Redesigning a minibinder against a DjlA N-terminal domain-containing protein

The target is a co-chaperone DjlA N-terminal domain-containing protein from Reichenbachiella, and the sequence used may represent just one domain. Its site is formed mostly by helices, with some loops, and mixes hydrophobic side chains with charged ones.

Target sequence: MDFRAQMSVLVQLALIDNQLSSLEKRYVYALGKANSIPERELDELFEGHLGSKKVSLPEIGTLSEDDKFEYLYNIVQLMKVDKKVYLSEIRFCQKLAAKLGYKSSVVSELSSGIFSDPDVTGDRDHLKSLIQKHKVS

The starting binder has 71 residues and meets the site with two helices: QEFKKELKELKKLMRILIRKLFKKFEEVESSSDDDDDAEEEMERIIDMFIVMMMFFKSYRRALEREMEREQ

The two are predicted to dock like this:
Amino acid sequence: MDFRAQMSVLVQLALIDNQLSSLEKRYVYALGKANSIPERELDELFEGHLGSKKVSLPEIGTLSEDDKFEYLYNIVQLMKVDKKVYLSEIRFCQKLAAKLGYKSSVVSELSSGIFSDPDVTGDRDHLKSLIQKHKVS
Amino acid sequence: QEFKKELKELKKLMRILIRKLFKKFEEVESSSDDDDDAEEEMERIIDMFIVMMMFFKSYRRALEREMEREQ
């Protein structure tokens, strides 16, 4: 896959709110530099997407069950890192679960088994088995 | 080595972007008087999340392959 195409996706995501924090810029530019993309080329990508109302996304395709688990795990873990859990974040996770083919109840089950500390992984094998019970057949 | 540092930085970027998606989702959900347009935008945000996770997995695998070659 062309790394420049991948960087375009990252730039579009970084600009979803039409703002770019210095921390976001630092990370994206560090990735580009590590892969020999000139800073001027990255500047042009940001300028080209700044103020865009539409996000151009590649086709998602078929996701493996391991991928679906990892996506749900990461989003639920991040939600729990926040000191205050908002209903909108729960609804985000439920909408993601439905898109991936799971019942919305999987969000509460994962939340029970996932720790907010990213260094504590819990029992991933157990959690993988658990989410299979919540598939929409 | 350098690949471990780069993987850690990649995970930090992933978390930043996920929080940004959470915030945008909340804004669309709370500000909308037009349920059809808001629903479409929320679906696009979910699609953005999935695409982002696909990218991070692909990039992580590329880094791991490069690490194996250097050994």
């Amino acid at each position: 896959m062309d790394f420049r195409a991948q960087m375009s996706v990252l730039v579009q995501l970084a600009l979803i709110d039409n703002q770019l924090s210095s921390l976001e810029k630092r990370y994206v530019y560090a990735l580009g530099k590590a892969n020999s993309i000139p800073e001027r080329e990255l500047d042009e990508l940001f300028e080209g997407h700044l103020g865009s109302k539409k996000v151009s996304l590649p086709e998602i395709g078929t996701l493996s069950e391991d991928d679906k688990f990892e996506y749900l795990y990461n989003i639920v873990q991040l939600m729990k890192v926040d000191k205050k859990v908002y209903l909108s974040e729960i609804r985000f996770c439920q909408k993601l679960a439905a898109k991936l083919g799971y019942k919305s109840s999987v969000v509460s089950e994962l939340s029970s088994g996932i720790f907010s500390d990213p260094d504590v992984t819990g029992d991933r094998d157990h959690l993988k088995s658990l989410i299979q019970k919540h598939k929409v057949s | 080595q350098e690949f471990k540092k780069e993987l850690k930085e990649l995970k930090k970027l992933m978390r930043i972007l996920i929080r940004k998606l959470f915030k945008k989702f909340e804004e669309v959900e709370s500000s909308s008087d037009d349920d059809d347009d808001a629903e479409e935008e929320m679906e696009r945000i979910i699609d953005m999340f999935i695409v982002m996770m696909m990218f991070f997995k692909s990039y992580r695998r590329a880094l791991e392959r490069e690490m194996e070659r250097e050994q």

All structures and binding outcomes here are computed, and none has been tested by experiment. Each trial edits the template, the best design so far, which is replaced only when a variant is predicted to bind better. Edits always refer to binder positions.

1. p.Leu13Phe/p.Lys20Gln/p.Phe25Asp/p.Ile46Gly is predicted to bind far worse, so the template stays. In the first helix, binder Lys20 had formed salt bridges with target Asp17 and Glu24 and hydrogen bonds to the backbone of target Ala14 and Gln19. The neutral glutamine only touches target Leu20. Asp25 pairs with target Arg91 but gives up the phenylalanine's contact with target Phe92 and Lys95, while Gly46, in the second helix, has no side chain to cover target Phe92 and Leu96. Phe13 still meets target Tyr27. The binder settles in a different position, probably because polar and hydrophobic anchors are lost together.

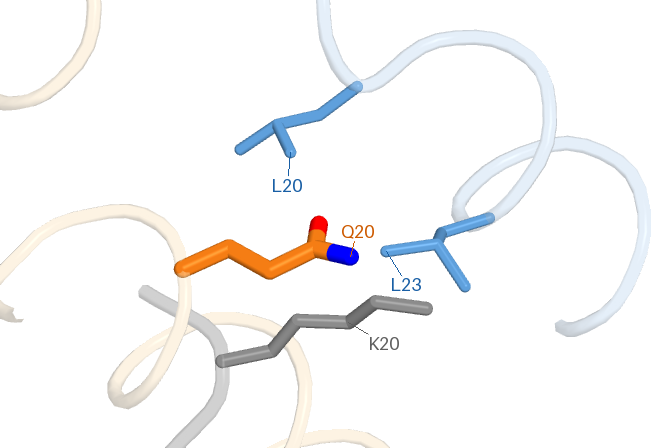
The p.Lys20Gln edit near target Leu20 and Leu23, with the old binder laid onto the new pose, the old side chain gray, the new one orange and target residues blue. Dashes in these pictures mark polar contacts in a single prediction; the text follows the consensus of the predictions, so the two can differ.

2. With p.Leu13Met/p.Ile16Asn, predicted binding is about the same and the template is unchanged. The flexible Met13 keeps target Tyr27 and also reaches target Leu31. Asn16 loses the isoleucine's hold on target Leu23, Glu24 and Tyr27. Either these first-helix changes offset each other or neither matters much.

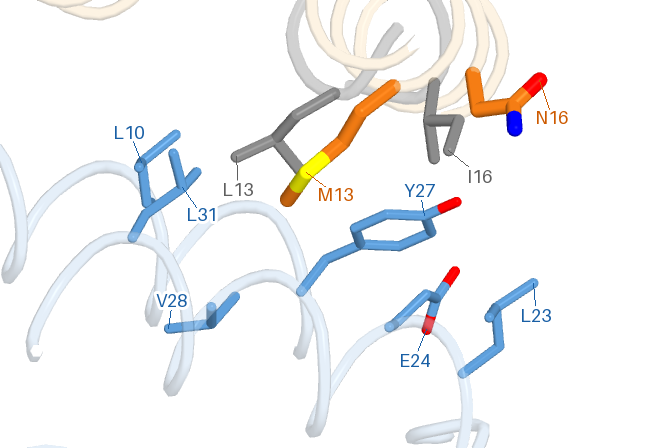
The p.Leu13Met/p.Ile16Asn edits with target Leu23, Glu24, Tyr27 and Leu31.

3. p.Lys24Arg/p.Glu39Gln/p.Ile46Val/p.Tyr59Gln also leaves predicted binding about level, and is not kept. Arg24 rests against target Ile16 as the lysine did. Gln39 loses the salt bridge to target Lys95, and the shorter Val46 loses target Phe92 while retaining Lys95, Leu96 and Lys99. Gln59 trades the tyrosine's contacts with target Phe3 and Leu31 for a hydrogen bond to target Asn35.

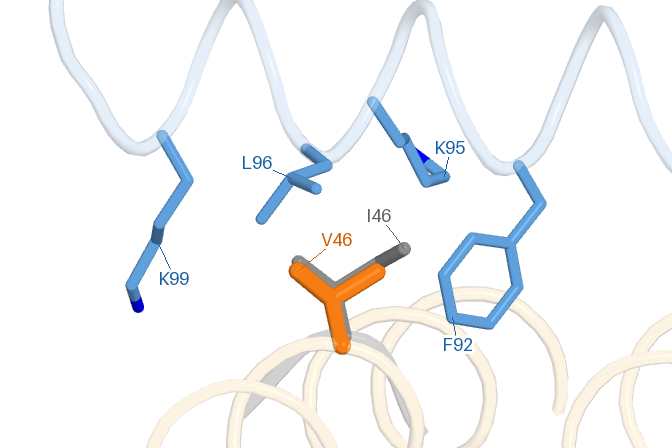
The p.Ile46Val edit with target Phe92, Lys95, Leu96 and Lys99.

4. The p.Leu13Ile/p.Lys24Glu/p.Phe25Ile/p.Phe55Tyr variant is predicted to bind worse and is dropped. Ile13 adds contact with target Glu24, and binder Glu24 stays against target Ile16. Ile25 touches target Ser88 and Phe92 but no longer lies along target Arg91 and Lys95, and binder Phe22 loses target Phe92. Tyr55 extends beyond target Gln6 and Leu10 to Phe3, Met7 and Asn35. That wider reach does not rescue the variant, perhaps because its hydroxyl enters a largely greasy patch or because the aromatic contacts around target Phe92 have thinned.

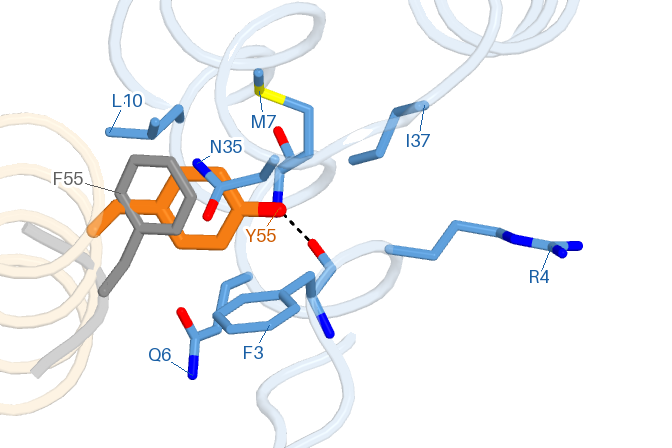
The p.Phe55Tyr edit among target Phe3, Gln6, Met7, Leu10 and Asn35.

5. p.Lys8Arg/p.Ile46Val makes no appreciable difference to predicted binding, and the template stands. Neither side chain at binder position 8 keeps a lasting contact with the target. Val46 holds target Lys95 and Leu96 but lets go of Phe92 and Lys99, and binder Ile50 also loses target Lys99. Together with trial 3, this suggests that position 46 tolerates a slightly smaller hydrophobic residue.

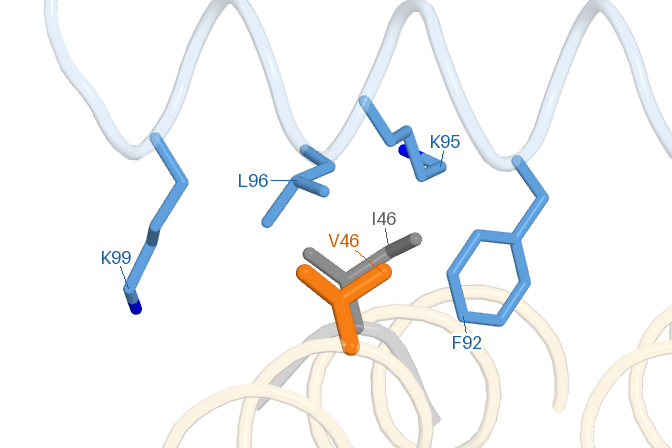
The p.Ile46Val edit beside target Phe92, Lys95, Leu96 and Lys99.

6. For p.Leu13Phe/p.Met53Phe the prediction is worse binding, so neither edit is kept. Phe13 spreads from target Tyr27 to Glu24 and Leu31, while Phe53 meets target Tyr71 and Asn74, just as the methionine did. Elsewhere some contacts form and others break, including that between binder Leu21 and target Phe92. The rigid rings may disturb how the helices sit, though the contacts offer no clear explanation.

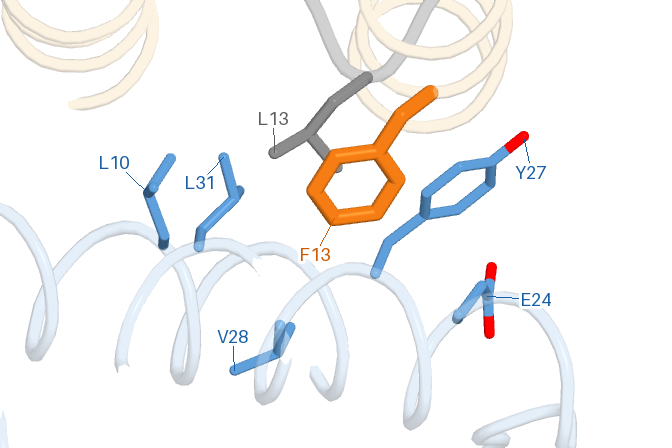
The p.Leu13Phe edit with target Glu24, Tyr27, Val28 and Leu31.

7. p.Phe49Tyr/p.Met54Gln/p.Phe55Leu/p.Tyr59Gln is predicted to bind better and becomes the template. All four edits lie in the second helix. Tyr49 preserves the phenylalanine's contacts with target Tyr71, Ile75, Phe92 and Leu96, and adds a hydrogen bond to the backbone of target Tyr71. A hydroxyl is costly to bury unless it finds such a partner. Gln54 keeps target Leu63 and Tyr71 but releases Ile60, and Leu55 adds target Phe3 to Gln6 and Leu10. Gln59 touches target Leu31 and hydrogen-bonds to Asn35, a bond that also appeared in trial 3 without a net gain. The new hydrogen bonds and the fit of the leucine are plausible contributors, but no edit is isolated.

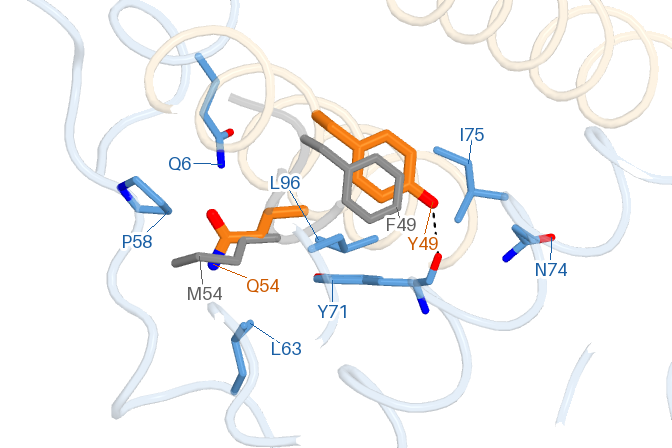
The p.Phe49Tyr/p.Met54Gln edits with target Leu63, Tyr71, Ile75 and Leu96.

8. p.Glu9Ile/p.Arg44Glu/p.Asp47Glu/p.Lys57Arg is predicted to bind about as well as the new template, which is retained. Ile9 lies against target Tyr27 as the glutamate did, and the charge reversal at position 44 moves its contact from target Val55 to Leu57. Glu47 preserves the salt bridge to target Lys99 and exchanges target Pro58 for Leu57 and Ile60. Arg57 still pairs with target Asp67 and also reaches Glu70 and Tyr71. Both salt bridges thus accept a longer side chain of the same charge.

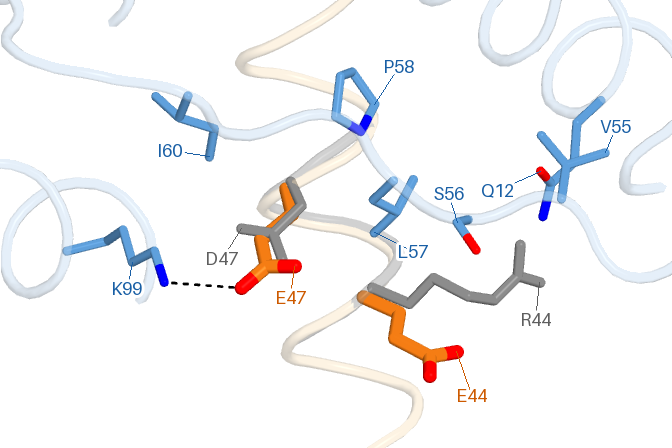
The p.Asp47Glu/p.Arg44Glu edits with target Val55, Leu57, Pro58, Ile60 and Lys99.

9. Predicted binding holds steady with p.Arg15Ile/p.Gln54Arg, and the template does not change. Ile15 takes over the arginine's contact with target Leu78, suggesting that this contact needs no charge. Arg54 leaves target Tyr71, touches Met1 and Leu63, and hydrogen-bonds to the backbone of target Ile60 and Thr62. Salt bridges also appear elsewhere, but binder Asp47 and Ile50 lose target Pro58, which may cancel the gains.

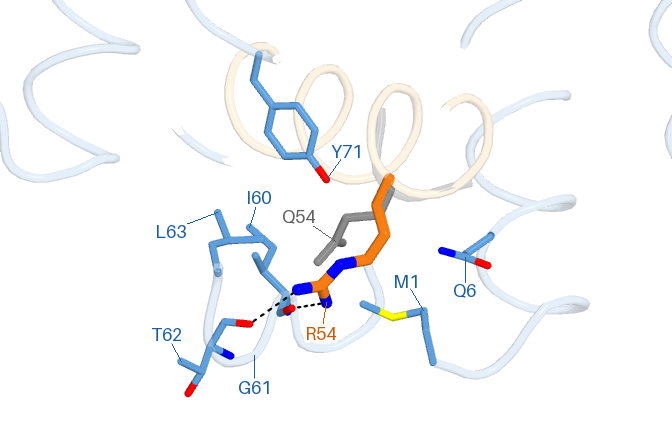
The p.Gln54Arg edit with target Met1, Ile60, Thr62, Leu63 and Tyr71.

10. p.Arg15Glu/p.Phe22His/p.Asp47Thr/p.Leu55Gly is predicted to bind worse and is discarded. Glu15 still touches target Leu78. The smaller, more polar His22 keeps target Ile75 and Phe92 but loses Met79 and Glu89. Thr47 meets target Leu57 and Ile60 but cannot form the salt bridge to Lys99. Gly55 merely grazes target Gln6, abandoning Phe3 and Leu10. Reduced hydrophobic burial and the missing charge pair could each contribute.

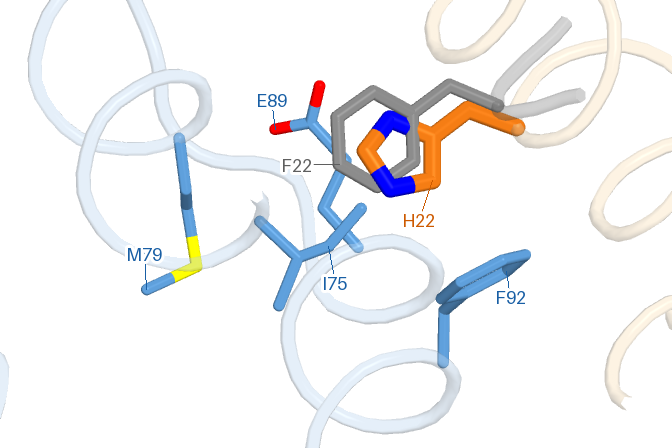
The p.Phe22His edit with target Ile75, Met79, Glu89 and Phe92.

11. With p.Lys4Glu/p.Lys11Glu/p.Phe22Leu/p.Val51Ile, predicted binding is essentially unchanged, and the edits are not carried forward. Binder positions 4 and 11 have little or no contact with the target before or after their charges are reversed. Leu22 retains target Glu89 and Phe92 while losing Ile75 and Met79, so a ring there seems dispensable in this combination. Ile51 adds target Ile60 to the valine's contacts with Met1, Gln6, Val9 and Pro58, possibly compensating.

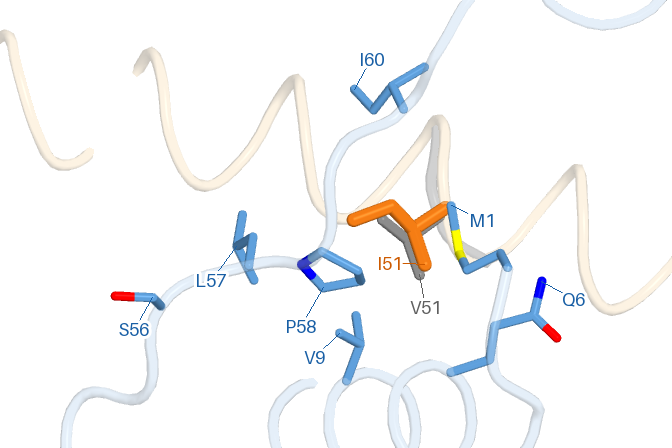
The p.Val51Ile edit among target Met1, Gln6, Val9, Pro58 and Ile60.

12. Worse binding is predicted for p.Glu9Asn/p.Lys20Tyr/p.Arg44Lys/p.Gln54Arg, so the template stays. Tyr20 only brushes target Leu13 and Gln19, forfeiting the lysine's backbone hydrogen bonds and its salt bridges to target Asp17 and Glu24. Lys44 comes close to the similarly charged target Lys54. Asn9 remains on target Tyr27, and Arg54 this time touches only target Tyr71. Since Arg54 was tolerated in trial 9 and binder Lys20 was also lost in trial 1, removing that lysine is the leading suspect, with repulsion at position 44 a possible addition.

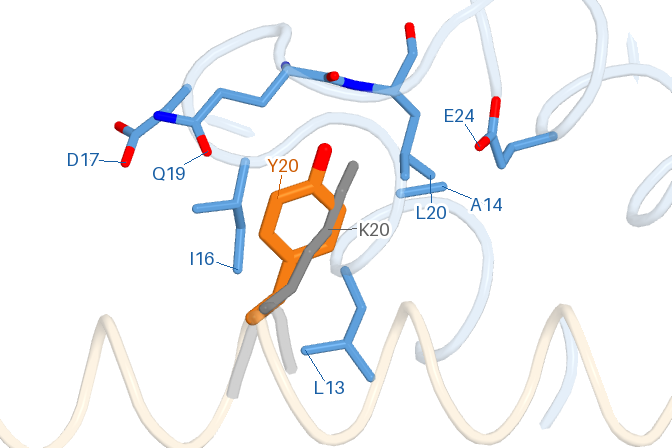
The p.Lys20Tyr edit with target Leu13, Ala14, Asp17, Gln19 and Glu24.

13. p.Glu9Pro/p.Arg44Gly is predicted to bind much as the template does and is not adopted. Pro9 still touches target Tyr27, whereas Gly44 loses the arginine's contact with target Val55. Proline and glycine both tend to destabilize helices, so the even result suggests that the modelled interface asks little of these original side chains.

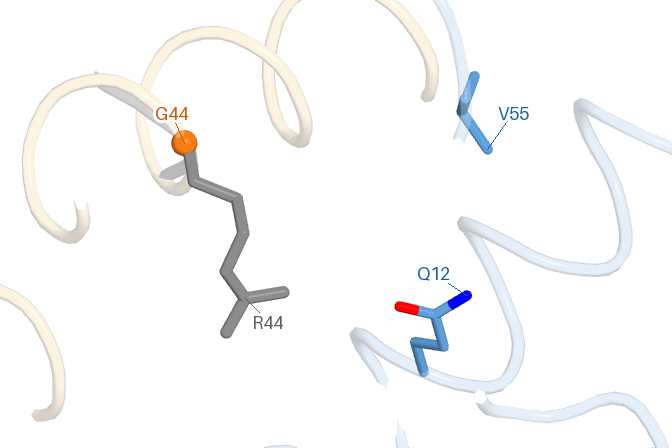
The p.Arg44Gly edit near target Gln12 and Val55.

14. The p.Phe22Tyr/p.Glu39Gly/p.Tyr49Met/p.Met53Phe variant is predicted to bind worse and is set aside. Tyr22 gains a hydrogen bond to the backbone of target Ile75 and touches Leu78, but loses Met79. Gly39 removes a salt bridge to target Lys95, a loss tolerated in trial 3. Met49 keeps target Ile75 and Phe92 but gives up Leu96 and both the contact and hydrogen bond with Tyr71. Phe53 adds target Ile75 to Tyr71 and Asn74. Losing the ring of binder Tyr49 is a likely cost, although Phe53 was also present in the unfavorable trial 6.

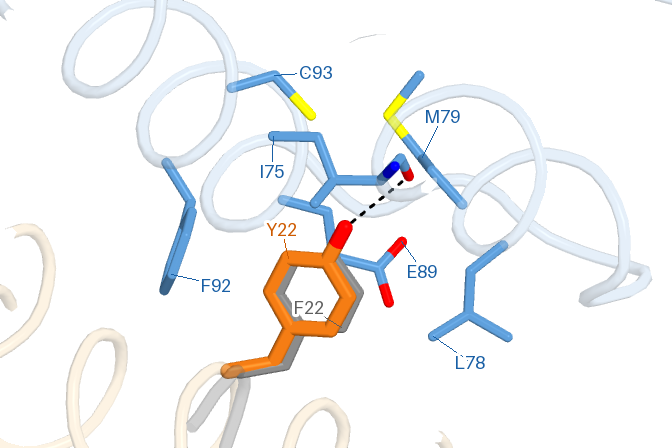
The p.Phe22Tyr edit with target Ile75, Leu78, Met79, Glu89 and Phe92.

15. p.Arg15Met/p.Leu21Tyr/p.Glu29Met/p.Leu55Lys gives worse predicted binding, leaving the template in place. Met15 keeps target Leu78. Tyr21 retains target Leu13 and Phe92, adding contact with target Ile16 and a hydrogen bond to the backbone of target Leu13. Met29 touches target Leu87, Ser88 and Arg91, but the salt bridge to Arg91 is gone. Lys55 trades target Phe3, Gln6 and Leu10 for Val9 alone. A charged side chain probably suits that hydrophobic patch poorly, though the other edits may share the cost.

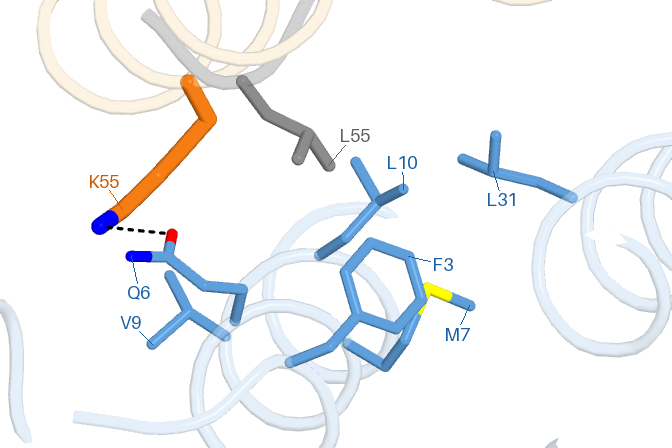
The p.Leu55Lys edit with target Phe3, Gln6, Val9 and Leu10.

16. p.Glu9Arg/p.Lys57Thr is predicted to bind better, and both edits enter the template. Arg9 lies against target Tyr27 as the glutamate did, and arginine can interact favorably with an aromatic face. The short Thr57 makes only glancing contact with target Asp67 and Tyr71, so the lysine's salt bridge is lost. However, binder Arg61, one helical turn along, now pairs with target Asp67, and binder Leu13 gains target Val28. The benefit may come from this change of partner, from Arg9, or from both.

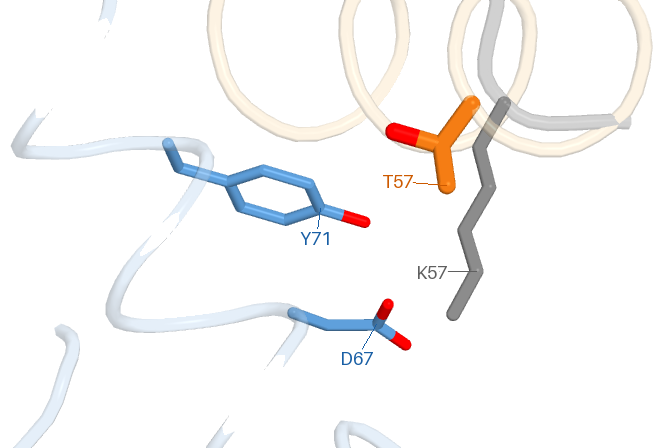
The p.Lys57Thr edit beside target Asp67 and Tyr71.

17. p.Arg9Glu/p.Lys24Pro/p.Glu26Ser/p.Arg61Leu is predicted to bind worse and is not kept. Glu9 still meets target Tyr27, and Ser26 touches target Tyr86 where the glutamate touched Ser88. Pro24 remains against target Ile16 but may distort the first helix, as binder Leu17 loses target Leu13 and binder Lys20 loses target Ile16. Leu61 drops the salt bridge to target Asp67, which Thr57 cannot replace. The result is consistent with a role for binder Arg9 or Arg61, but the proline clouds that reading.

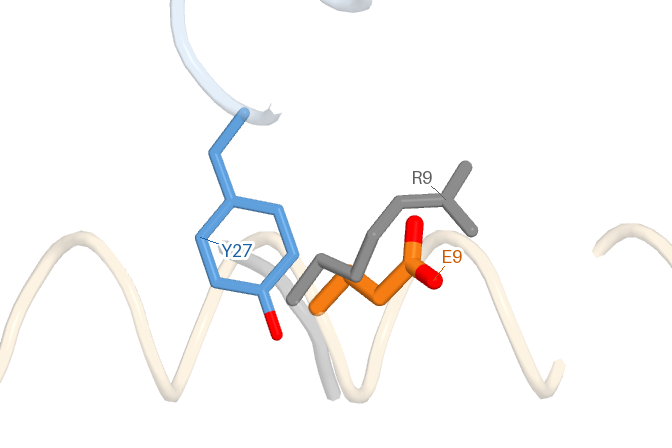
The p.Arg9Glu edit beside target Tyr27.

The best design is the template from trial 16, carrying p.Glu9Arg/p.Phe49Tyr/p.Met54Gln/p.Phe55Leu/p.Lys57Thr/p.Tyr59Gln. It is predicted to bind better than the starting design, and its interface is modelled with confidence.

Final sequence: QEFKKELKRLKKLMRILIRKLFKKFEEVESSSDDDDDAEEEMERIIDMYIVMMQLFTSQRRALEREMEREQ

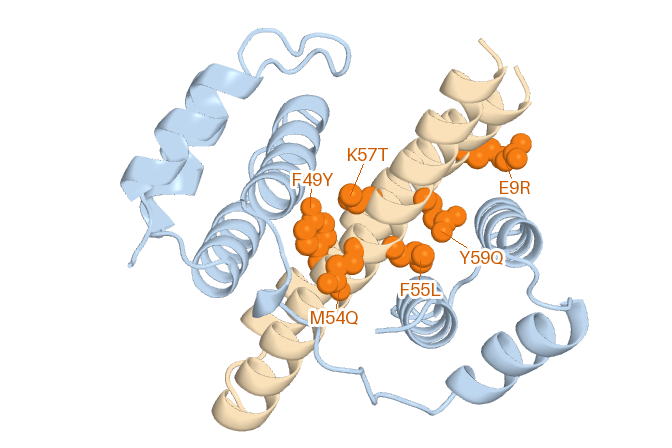
The whole final complex, with the target pale blue, the binder pale orange and side chains that differ from the start shown as orange spheres.

The predictions favor a hydrophobic core around target Tyr71, Ile75, Phe92 and Leu96, supplied by binder positions 21, 22, 25, 46 and 49. Tyrosine suits position 49, where it also hydrogen-bonds to the target backbone, while leucine at 22 and valine at 46 are tolerated. Near target Phe3 and Leu10, they favor leucine at binder position 55, with Gln59 reaching target Asn35.

Around this core, the favored designs keep binder Lys20 against target Asp17 and Glu24, acidic residues at binder positions 29 and 47 opposite target Arg91 and Lys99, and a basic partner for target Asp67. In the best design that partner is binder Arg61, accompanied by Thr57 and Arg9. Binder positions 4, 8, 11 and 44 appear permissive.

Because the edits came in groups, the warnings are inferences. The predictions disfavor replacing binder Lys20, putting glycine at 46 or 55, placing lysine or tyrosine at 55, adding phenylalanine at 13 or 53, and introducing proline at 24. Extra contacts alone do not reliably improve predicted binding, so preserving the existing hydrophobic and charged anchors comes first.